Interviewer: What surface of the target does the binder cover?

Designer: A broad, mostly helical face of a tetratricopeptide repeat protein from Synechocystis, where aromatic and aliphatic patches lie among charged side chains. None of these binders has been made or tested, so structures and binding effects alike are predictions.

Interviewer: Here is the target sequence: MKDYKGAISDFSSAIVTNSQSAVAYNFRGLAKSYLGEHKSAIVDFSKAIAIESSDFAIYNSIGIAEHCLKQYIGAIGDYDKAIEINSQFAITYNRRGVAKHYLGDYKGAIADYNKALQVNPDYTEAKENKAVTESKIGRQWRFW

And here is the starting design, a 90-residue minibinder: EEEEEEEEEEEEEEKKQNSIIFKALLKFLEAVHKKDTNKKIKKKVKKLIKFVKKNPGSDLEEVGKIIDNKQFEILVEDLEEEEKEEEEEE

Folding the sequences together gives this model.
Amino acid sequence: MKDYKGAISDFSSAIVTNSQSAVAYNFRGLAKSYLGEHKSAIVDFSKAIAIESSDFAIYNSIGIAEHCLKQYIGAIGDYDKAIEINSQFAITYNRRGVAKHYLGDYKGAIADYNKALQVNPDYTEAKENKAVTESKIGRQWRFW
Amino acid sequence: EEEEEEEEEEEEEEKKQNSIIFKALLKFLEAVHKKDTNKKIKKKVKKLIKFVKKNPGSDLEEVGKIIDNKQFEILVEDLEEEEKEEEEEE
Repeated sequence: MKDYKGAISDFSSAIVTNSQSAVAYNFRGLAKSYLGEHKSAIVDFSKAIAIESSDFAIYNSIGIAEHCLKQYIGAIGDYDKAIEINSQFAITYNRRGVAKHYLGDYKGAIADYNKALQVNPDYTEAKENKAVTESKIGRQWRFW
Repeated sequence: EEEEEEEEEEEEEEKKQNSIIFKALLKFLEAVHKKDTNKKIKKKVKKLIKFVKKNPGSDLEEVGKIIDNKQFEILVEDLEEEEKEEEEEE
């Protein structure tokens, strides 16, 4: 925990001297995410994107921070941006499905889990998430 | 002449800044490694730490992108474990 604060301090010092480091902003945001400081993390990720807009992983990191703040509509929007940049990253589809699950859009969540499995058939977490979401709607249509 | 000295000072300052960022990155990754109890995730983080140590002072943008992709995968795996624990408690 204190090690994250030390890393944040060092990244902050680097940013004061050179405010154009997407790497410094992005990893300061990640360290803040590990501390649970999600609002502050999003600010840092947004700065990183302003410098380096083609890195889909940063949009995903924003989406995770928004998910932790229970801002699921915003998380879906940022996962949409990540998918626009890289449509072959199964993890993003799985995370968008989880956000839809928490909004109660179970059908939309299952469609995203299926897309994650289409990209990576061995994605165990997407299979498990799909099963959990199917149990919430009270029906299992695997044999019909 | 004076311009050449200013350019050399800027280049040296940039290299110093990159070194500071690399040290901060190692500190962050070591914190993630110490926090995480999942052996699979700890192994991935250890590989990232080795990668950073082998590339001190390398092109920060290039190294950073490689680390960012792998670190995001680790972040998601950590979050997925927390979500599973919360559901089991409910």

How does it sit?

Designer: Its first helix lies over the target's Y4, D10 and F11, while its third runs from around V23 past I64 and I91 to E128. Both reach the target's F27 and Y34. Mutations are always in the binder, and each design is compared with the template, the best design up to that point.

Interviewer: What does E13D/F28M/L79V do?

Designer: E13 has no lasting contact, F28 nestles among the target's Y4, F27, L30, A31 and Y34, and L79 rests on its I64 and R95. The design underperforms in silico by a wide margin. The binder shifts, M28 loses the target's F27, and V79 moves to its V98, H101 and Y102. Trimming both hydrophobic side chains may loosen the fit.

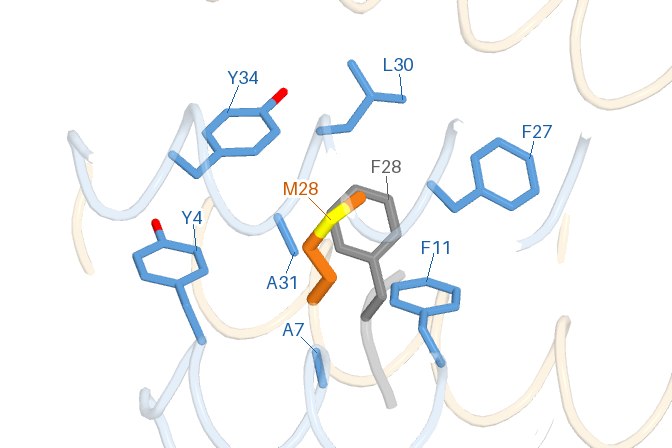
F28M by the target's Y4, F27, L30 and Y34, with the old side chain gray, the new one orange and target residues blue. Dashes in these pictures mark polar contacts in a single prediction; the description keeps to bonds found in a majority of the models.

Interviewer: And K27L/K34R?

Designer: K27 lies against the target's G6 and A7 and forms a salt bridge with D10, while K34 grazes its D3. The pair is predicted to diminish binding. L27 keeps the packing but cannot pair with an acid, and R34's new bridge to the target's D3 apparently fails to compensate.

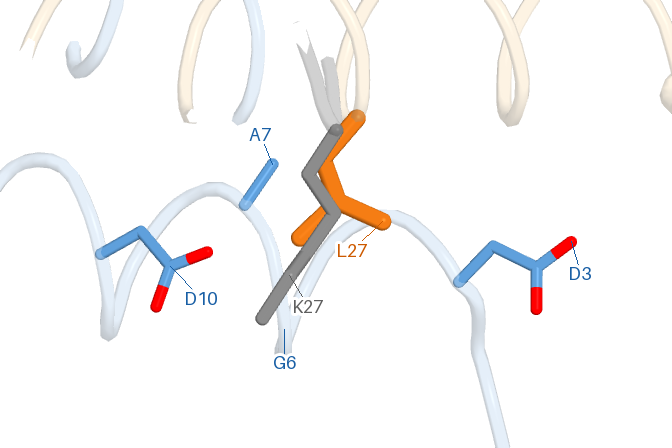
K27L near the target's G6, A7 and D10.

Interviewer: What about L60R/N69D?

Designer: L60 sits on the target's V23, and N69 brushes its F56 and A57. This design underperforms in silico. R60 pairs with the target's E52 and D69 with its R95, but the binder moves and D68 loses its hydrogen bond to the target's N26. The new salt bridges may come at the expense of the original fit.

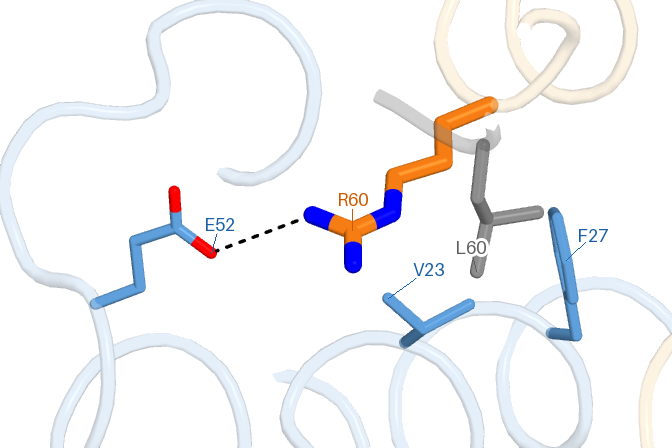
L60R with the target's V23, F27 and E52, the old binder overlaid on the new pose.

Interviewer: How does N69E/L75T/E90Q fare?

Designer: N69 is only lightly engaged, E90 is free, and L75 lies against the target's Y34 and I64. Predicted binding is sharply diminished. The binder slides, carrying T75 to the target's E125 and F72 away from its N60 and F89. Small, polar threonine is probably a poor substitute on that hydrophobic patch.

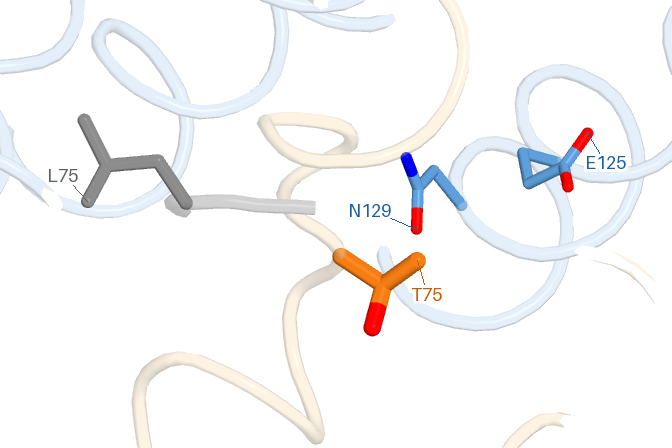
L75T with the target's E125 and N129, the old binder overlaid on the new pose.

Interviewer: Take A24V/I74V/E87W.

Designer: A24 fits against the target's D10 and F11, I74 skims its Y34, and E87 its Y102 and V132. The design underperforms badly in silico. No reliable placement emerges, so there are no contacts to interpret. Branched valine might crowd the space alanine fills, but either other mutation could be responsible.

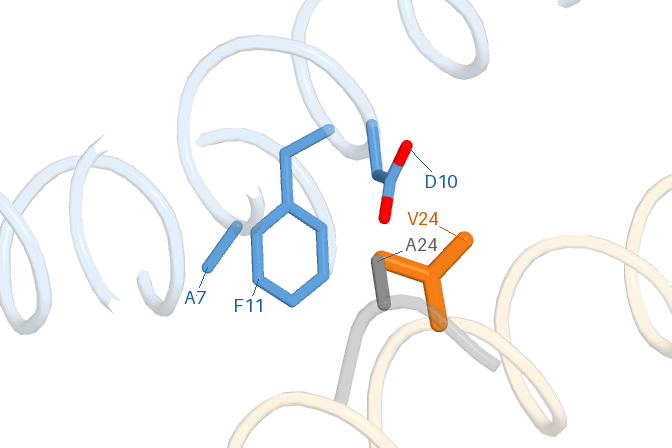
A24V beside the target's A7, D10 and F11.

Interviewer: What happens with K16I/Q17S/A24G?

Designer: K16 has no regular partner, Q17 touches the target's T17, and A24 again faces its D10 and F11. These mutations are predicted to boost binding, and all three enter the template. I16 and S17 both meet the target's T17, and S17 hydrogen-bonds to the backbone of its A14. G24 makes only faint contact, while the binder's I20 settles onto the target's D10 and A14. Smaller residues at 17 and 24 plausibly let the helix lie closer.

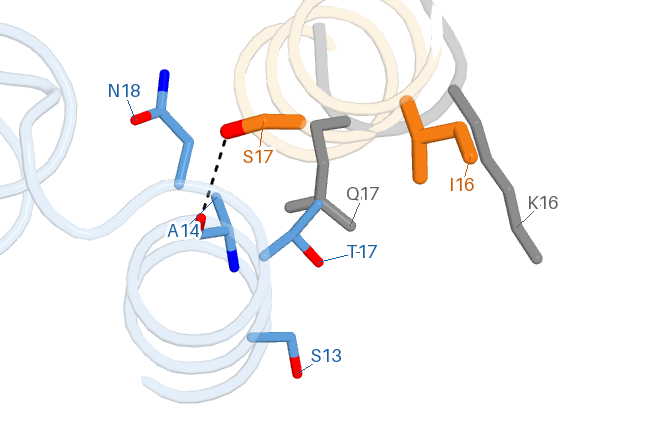
Q17S and K16I near the target's A14 and T17.

Interviewer: What does K23E/E80N/K84R bring?

Designer: K23 leans on the target's D10. E80 hydrogen-bonds to its N94, close to the acidic E125, and K84 forms salt bridges with its E125 and E128. In silico, the design underperforms. E23 puts a negative charge beside the target's D10, and neither N80 nor R84 holds a contact. Repulsion and lost polar links may both contribute.

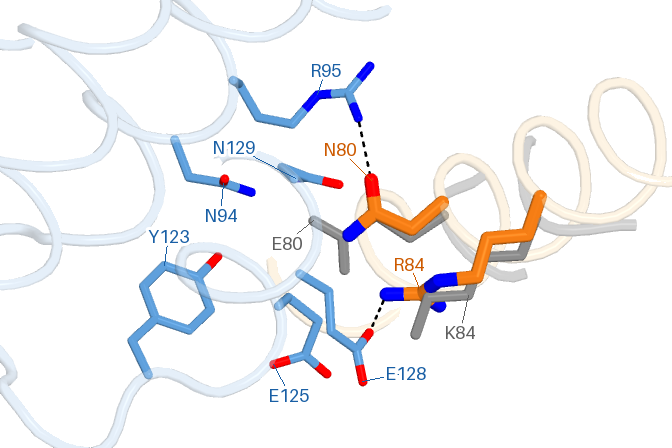
E80N and K84R near the target's N94, E125 and E128.

Interviewer: And E61D/E83Q/E87D?

Designer: E61 sits near the target's like-charged E52, E83 bonds with its H67 and R95, and E87 grazes its V132. Predicted binding is essentially unchanged, so the template stays. D61 and D87 lose contact, and Q83 only brushes the target's Y102. Relief from repulsion may offset the lost bonds, or those bonds may matter little.

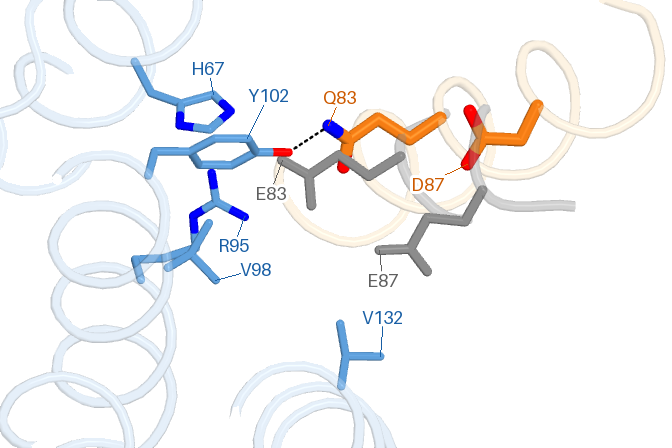
E83Q and E87D near the target's H67, R95, Y102 and V132.

Interviewer: How about I67D/L79F?

Designer: I67 covers the target's F27, and L79 lies among its I64, H67 and R95. The prediction is diminished binding. D67 lets go of the ring, F79 moves to a patch around the target's V98, H101 and Y102, and F72 loses its hold on the target's N60 and F89. Aspartate suits an aromatic face poorly, and the bulkier F79 may displace the helix.

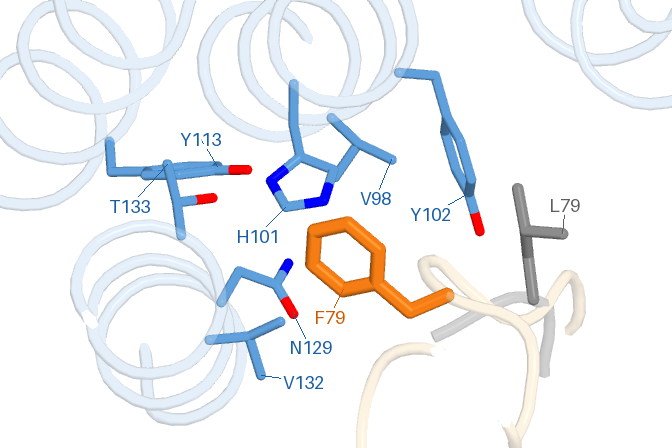
L79F with the target's V98, H101 and Y102, the old binder overlaid on the new pose.

Interviewer: What is the effect of D68S/Q71M?

Designer: D68 hydrogen-bonds to the target's N26 but sits near its acidic D55. Q71 touches the target's L30 and Y34, hydrogen-bonding to the latter. The design outperforms the template in silico and replaces it. S68 keeps the bond without the charge and also meets the target's F27, while M71 lies against its Y34. Less repulsion and a greasier partner for tyrosine are both plausible reasons.

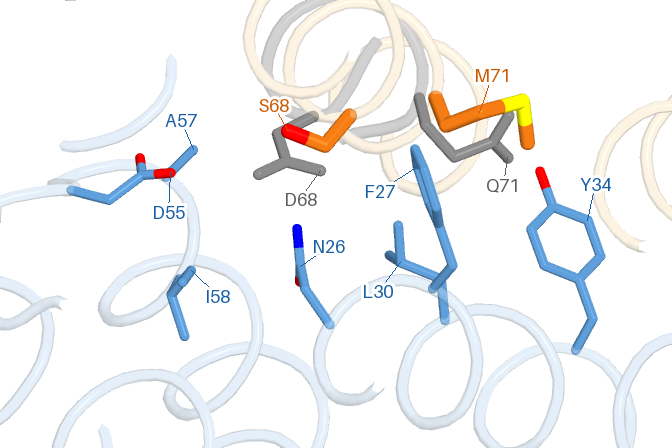
D68S and Q71M among the target's N26, F27, Y34 and D55.

Interviewer: And I20L/L25I?

Designer: I20 spans the target's D10, S13 and A14, and L25 rests on its F11 and F27. The design performs about level in silico and is not kept. L20 gives up the target's D10, while I25 retains both rings. These sites seem to tolerate either isomer.

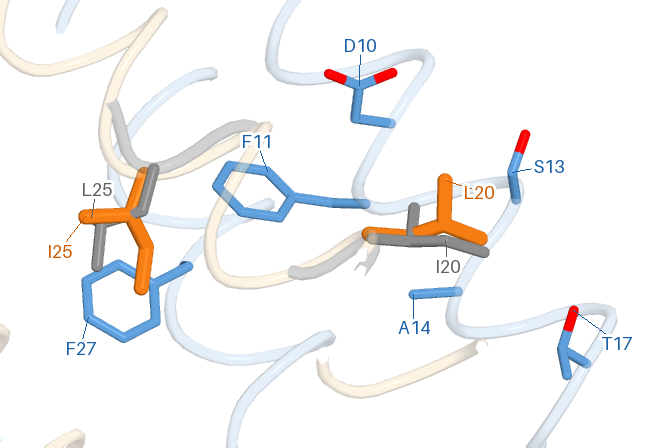
I20L and L25I near the target's F11, S13, A14 and F27.

Interviewer: What comes of G24R/V32I/E61Y?

Designer: G24's backbone now hydrogen-bonds to the target's D10, V32 touches its Y4 and Y34, and E61 is unengaged. The mutations are predicted to diminish binding greatly. R24 gains a salt bridge with the target's D10, but I16 loses the target's T17, S17 its A14, and I32 its Y4. Y61 makes only glancing contact. Arginine probably props the helix away, consistent with the earlier valine design.

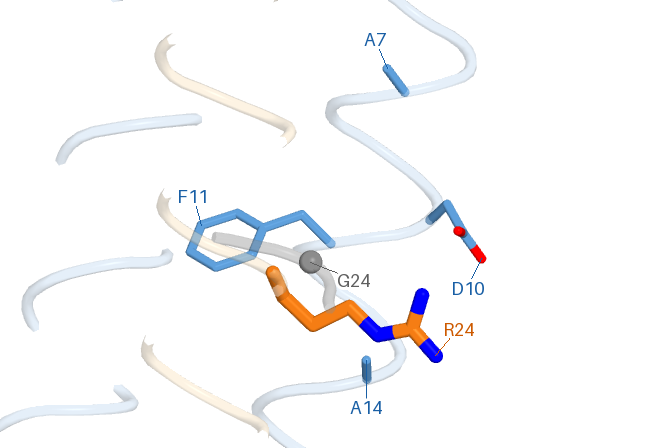
G24R with the target's D10, F11 and A14.

Interviewer: Consider K34L/L79D.

Designer: K34 has no stable contact in this template, and L79 sits on the target's I64. The result underperforms in silico. L34 stays unengaged, and D79 leaves the target's I64, just skimming its C68. Trading a hydrophobic contact for a charge is the likelier cost.

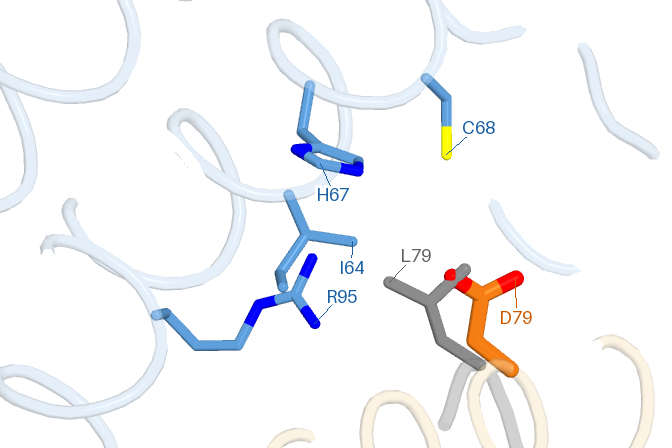
L79D near the target's I64, C68 and R95.

Interviewer: What about L60V/K65P/E73Q?

Designer: L60 touches the target's V23, K65 grazes its D55, and E73 lies on its I91. Binding is predicted to hold steady, and the template stands. V60 keeps its partner, P65 remains peripheral, and Q73 adds the target's F89. Proline often disrupts helices, but here the packing appears to survive.

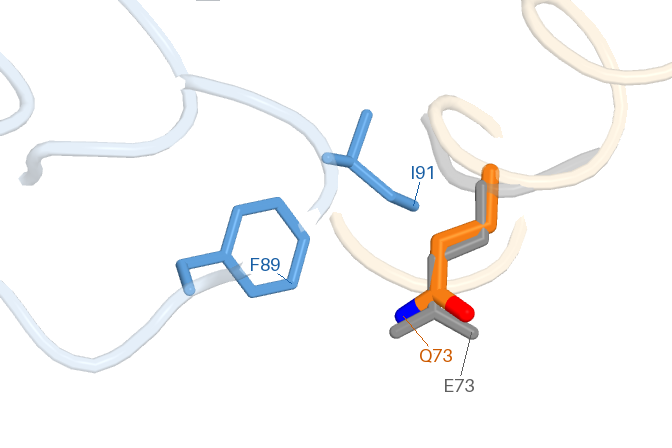
E73Q beside the target's F89 and I91.

Interviewer: How does F72Y/L75Y compare?

Designer: F72 sits among the target's N60, S61, I64, F89 and I91, and L75 against its Y34. In silico it is roughly a tie, so neither mutation carries forward. Y72 keeps most of those neighbors and Y75 reaches the target's S33, Y34 and I64, but the binder's V76 and L79 come off that isoleucine. Gains and losses may cancel.

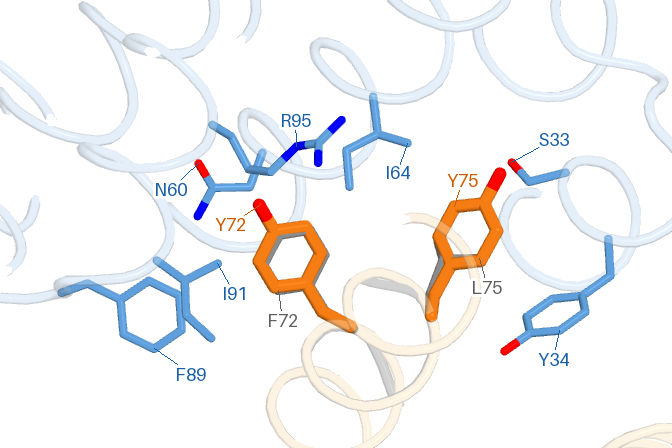
F72Y and L75Y among the target's Y34, N60, I64 and F89.

Interviewer: And F28Y/F72N/E80D?

Designer: F28 occupies the pocket by the target's Y4 and Y34, F72 the one by its I64 and F89, and E80 hydrogen-bonds to its N94 and Y123. Together they are predicted to diminish binding. Y28 keeps the same neighbors. N72 exchanges hydrophobic packing for hydrogen bonds to the target's N60 and S61, and the shorter D80 drops its hydrogen bonds to pair with the target's R95. Either exchange could be costly, as could burying tyrosine's hydroxyl.

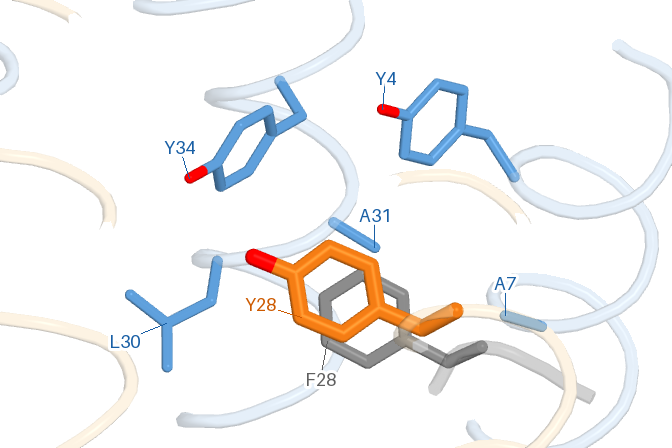
F28Y among the target's Y4, L30, A31 and Y34.

Interviewer: What does K23N/N69L change?

Designer: K23 rests on the target's D10, and N69 brushes its A57. Predicted binding hardly moves, and the template is retained. N23 all but leaves the aspartate, while L69 reaches the target's F56 and F89. A small loss may balance a small gain.

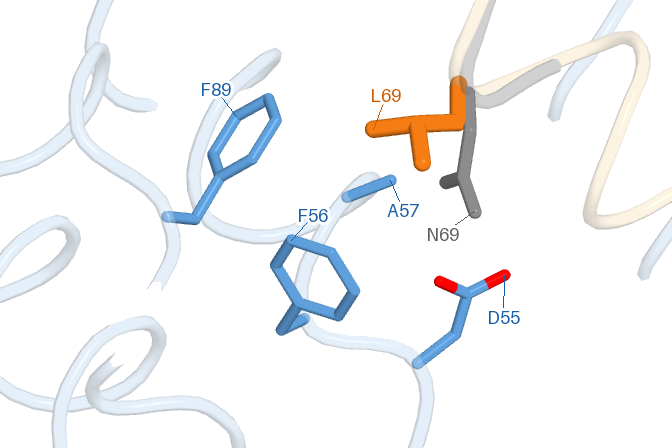
N69L near the target's F56, A57 and F89.

Interviewer: How about E13K/F72V/E77G?

Designer: E13 grazes the target's T17 and N18, F72 fills the site between its N60, I64 and F89, and E77 has no consistent partner. This design outperforms the template in silico and takes its place. V72 contacts the target's A57, N60 and F89, K65 regains a salt bridge with its E52, and N69 meets its F89. K13 and G77 add no contacts. Compact valine may let the helix reseat, and shedding acids may help near acidic target residues, but the contacts don't settle it.

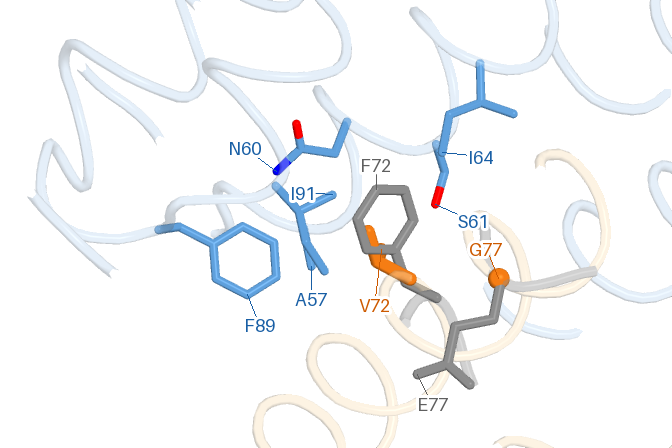
F72V and E77G with the target's A57, N60, I64 and F89.

Interviewer: Which design is best overall?

Designer: That one, carrying E13K/K16I/Q17S/A24G/D68S/Q71M/F72V/E77G. It far outperforms the start in silico, with a confidently predicted interface.

Its sequence is: EEEEEEEEEEEEKEKISNSIIFKGLLKFLEAVHKKDTNKKIKKKVKKLIKFVKKNPGSDLEEVGKIISNKMVEILVGDLEEEEKEEEEEE

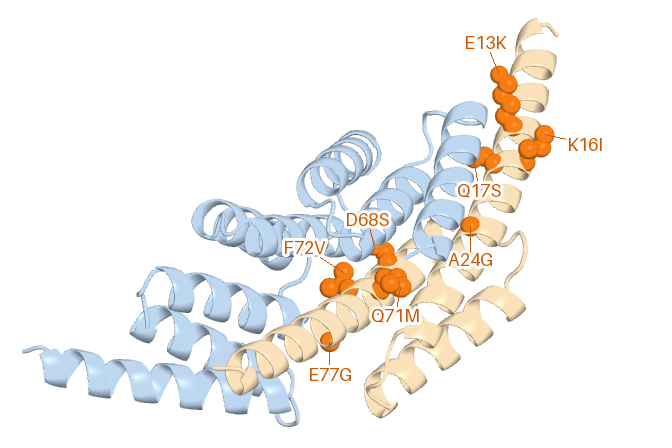
The final complex, target pale blue and binder pale orange, with side chains that differ from the start as orange spheres.

Interviewer: So what does this target want from a binder?

Designer: Mutations always came in groups, so single-site preferences are inferences. On the first helix, the predictions favor small residues at 17 and 24, aliphatic ones at 16, 20 and 25, phenylalanine at 28 among the target's Y4, L30 and Y34, and lysine at 27 for its D10.

On the third helix, they favor hydrophobic residues at 67, 71, 72 and 75 and leucine at 79, covering the target's F27, Y34, I64, F89 and R95. Position 72 need not be aromatic. A neutral hydrogen-bonding residue at 68 suits the target's N26, glutamate at 80 its N94 and Y123, and lysine at 84 its E128.

They disfavor bulk at 24, acids facing the target's D10 or D55, and small polar or charged replacements along the hydrophobic stripe. A new salt bridge is no assurance of better predicted binding when the surrounding fit suffers.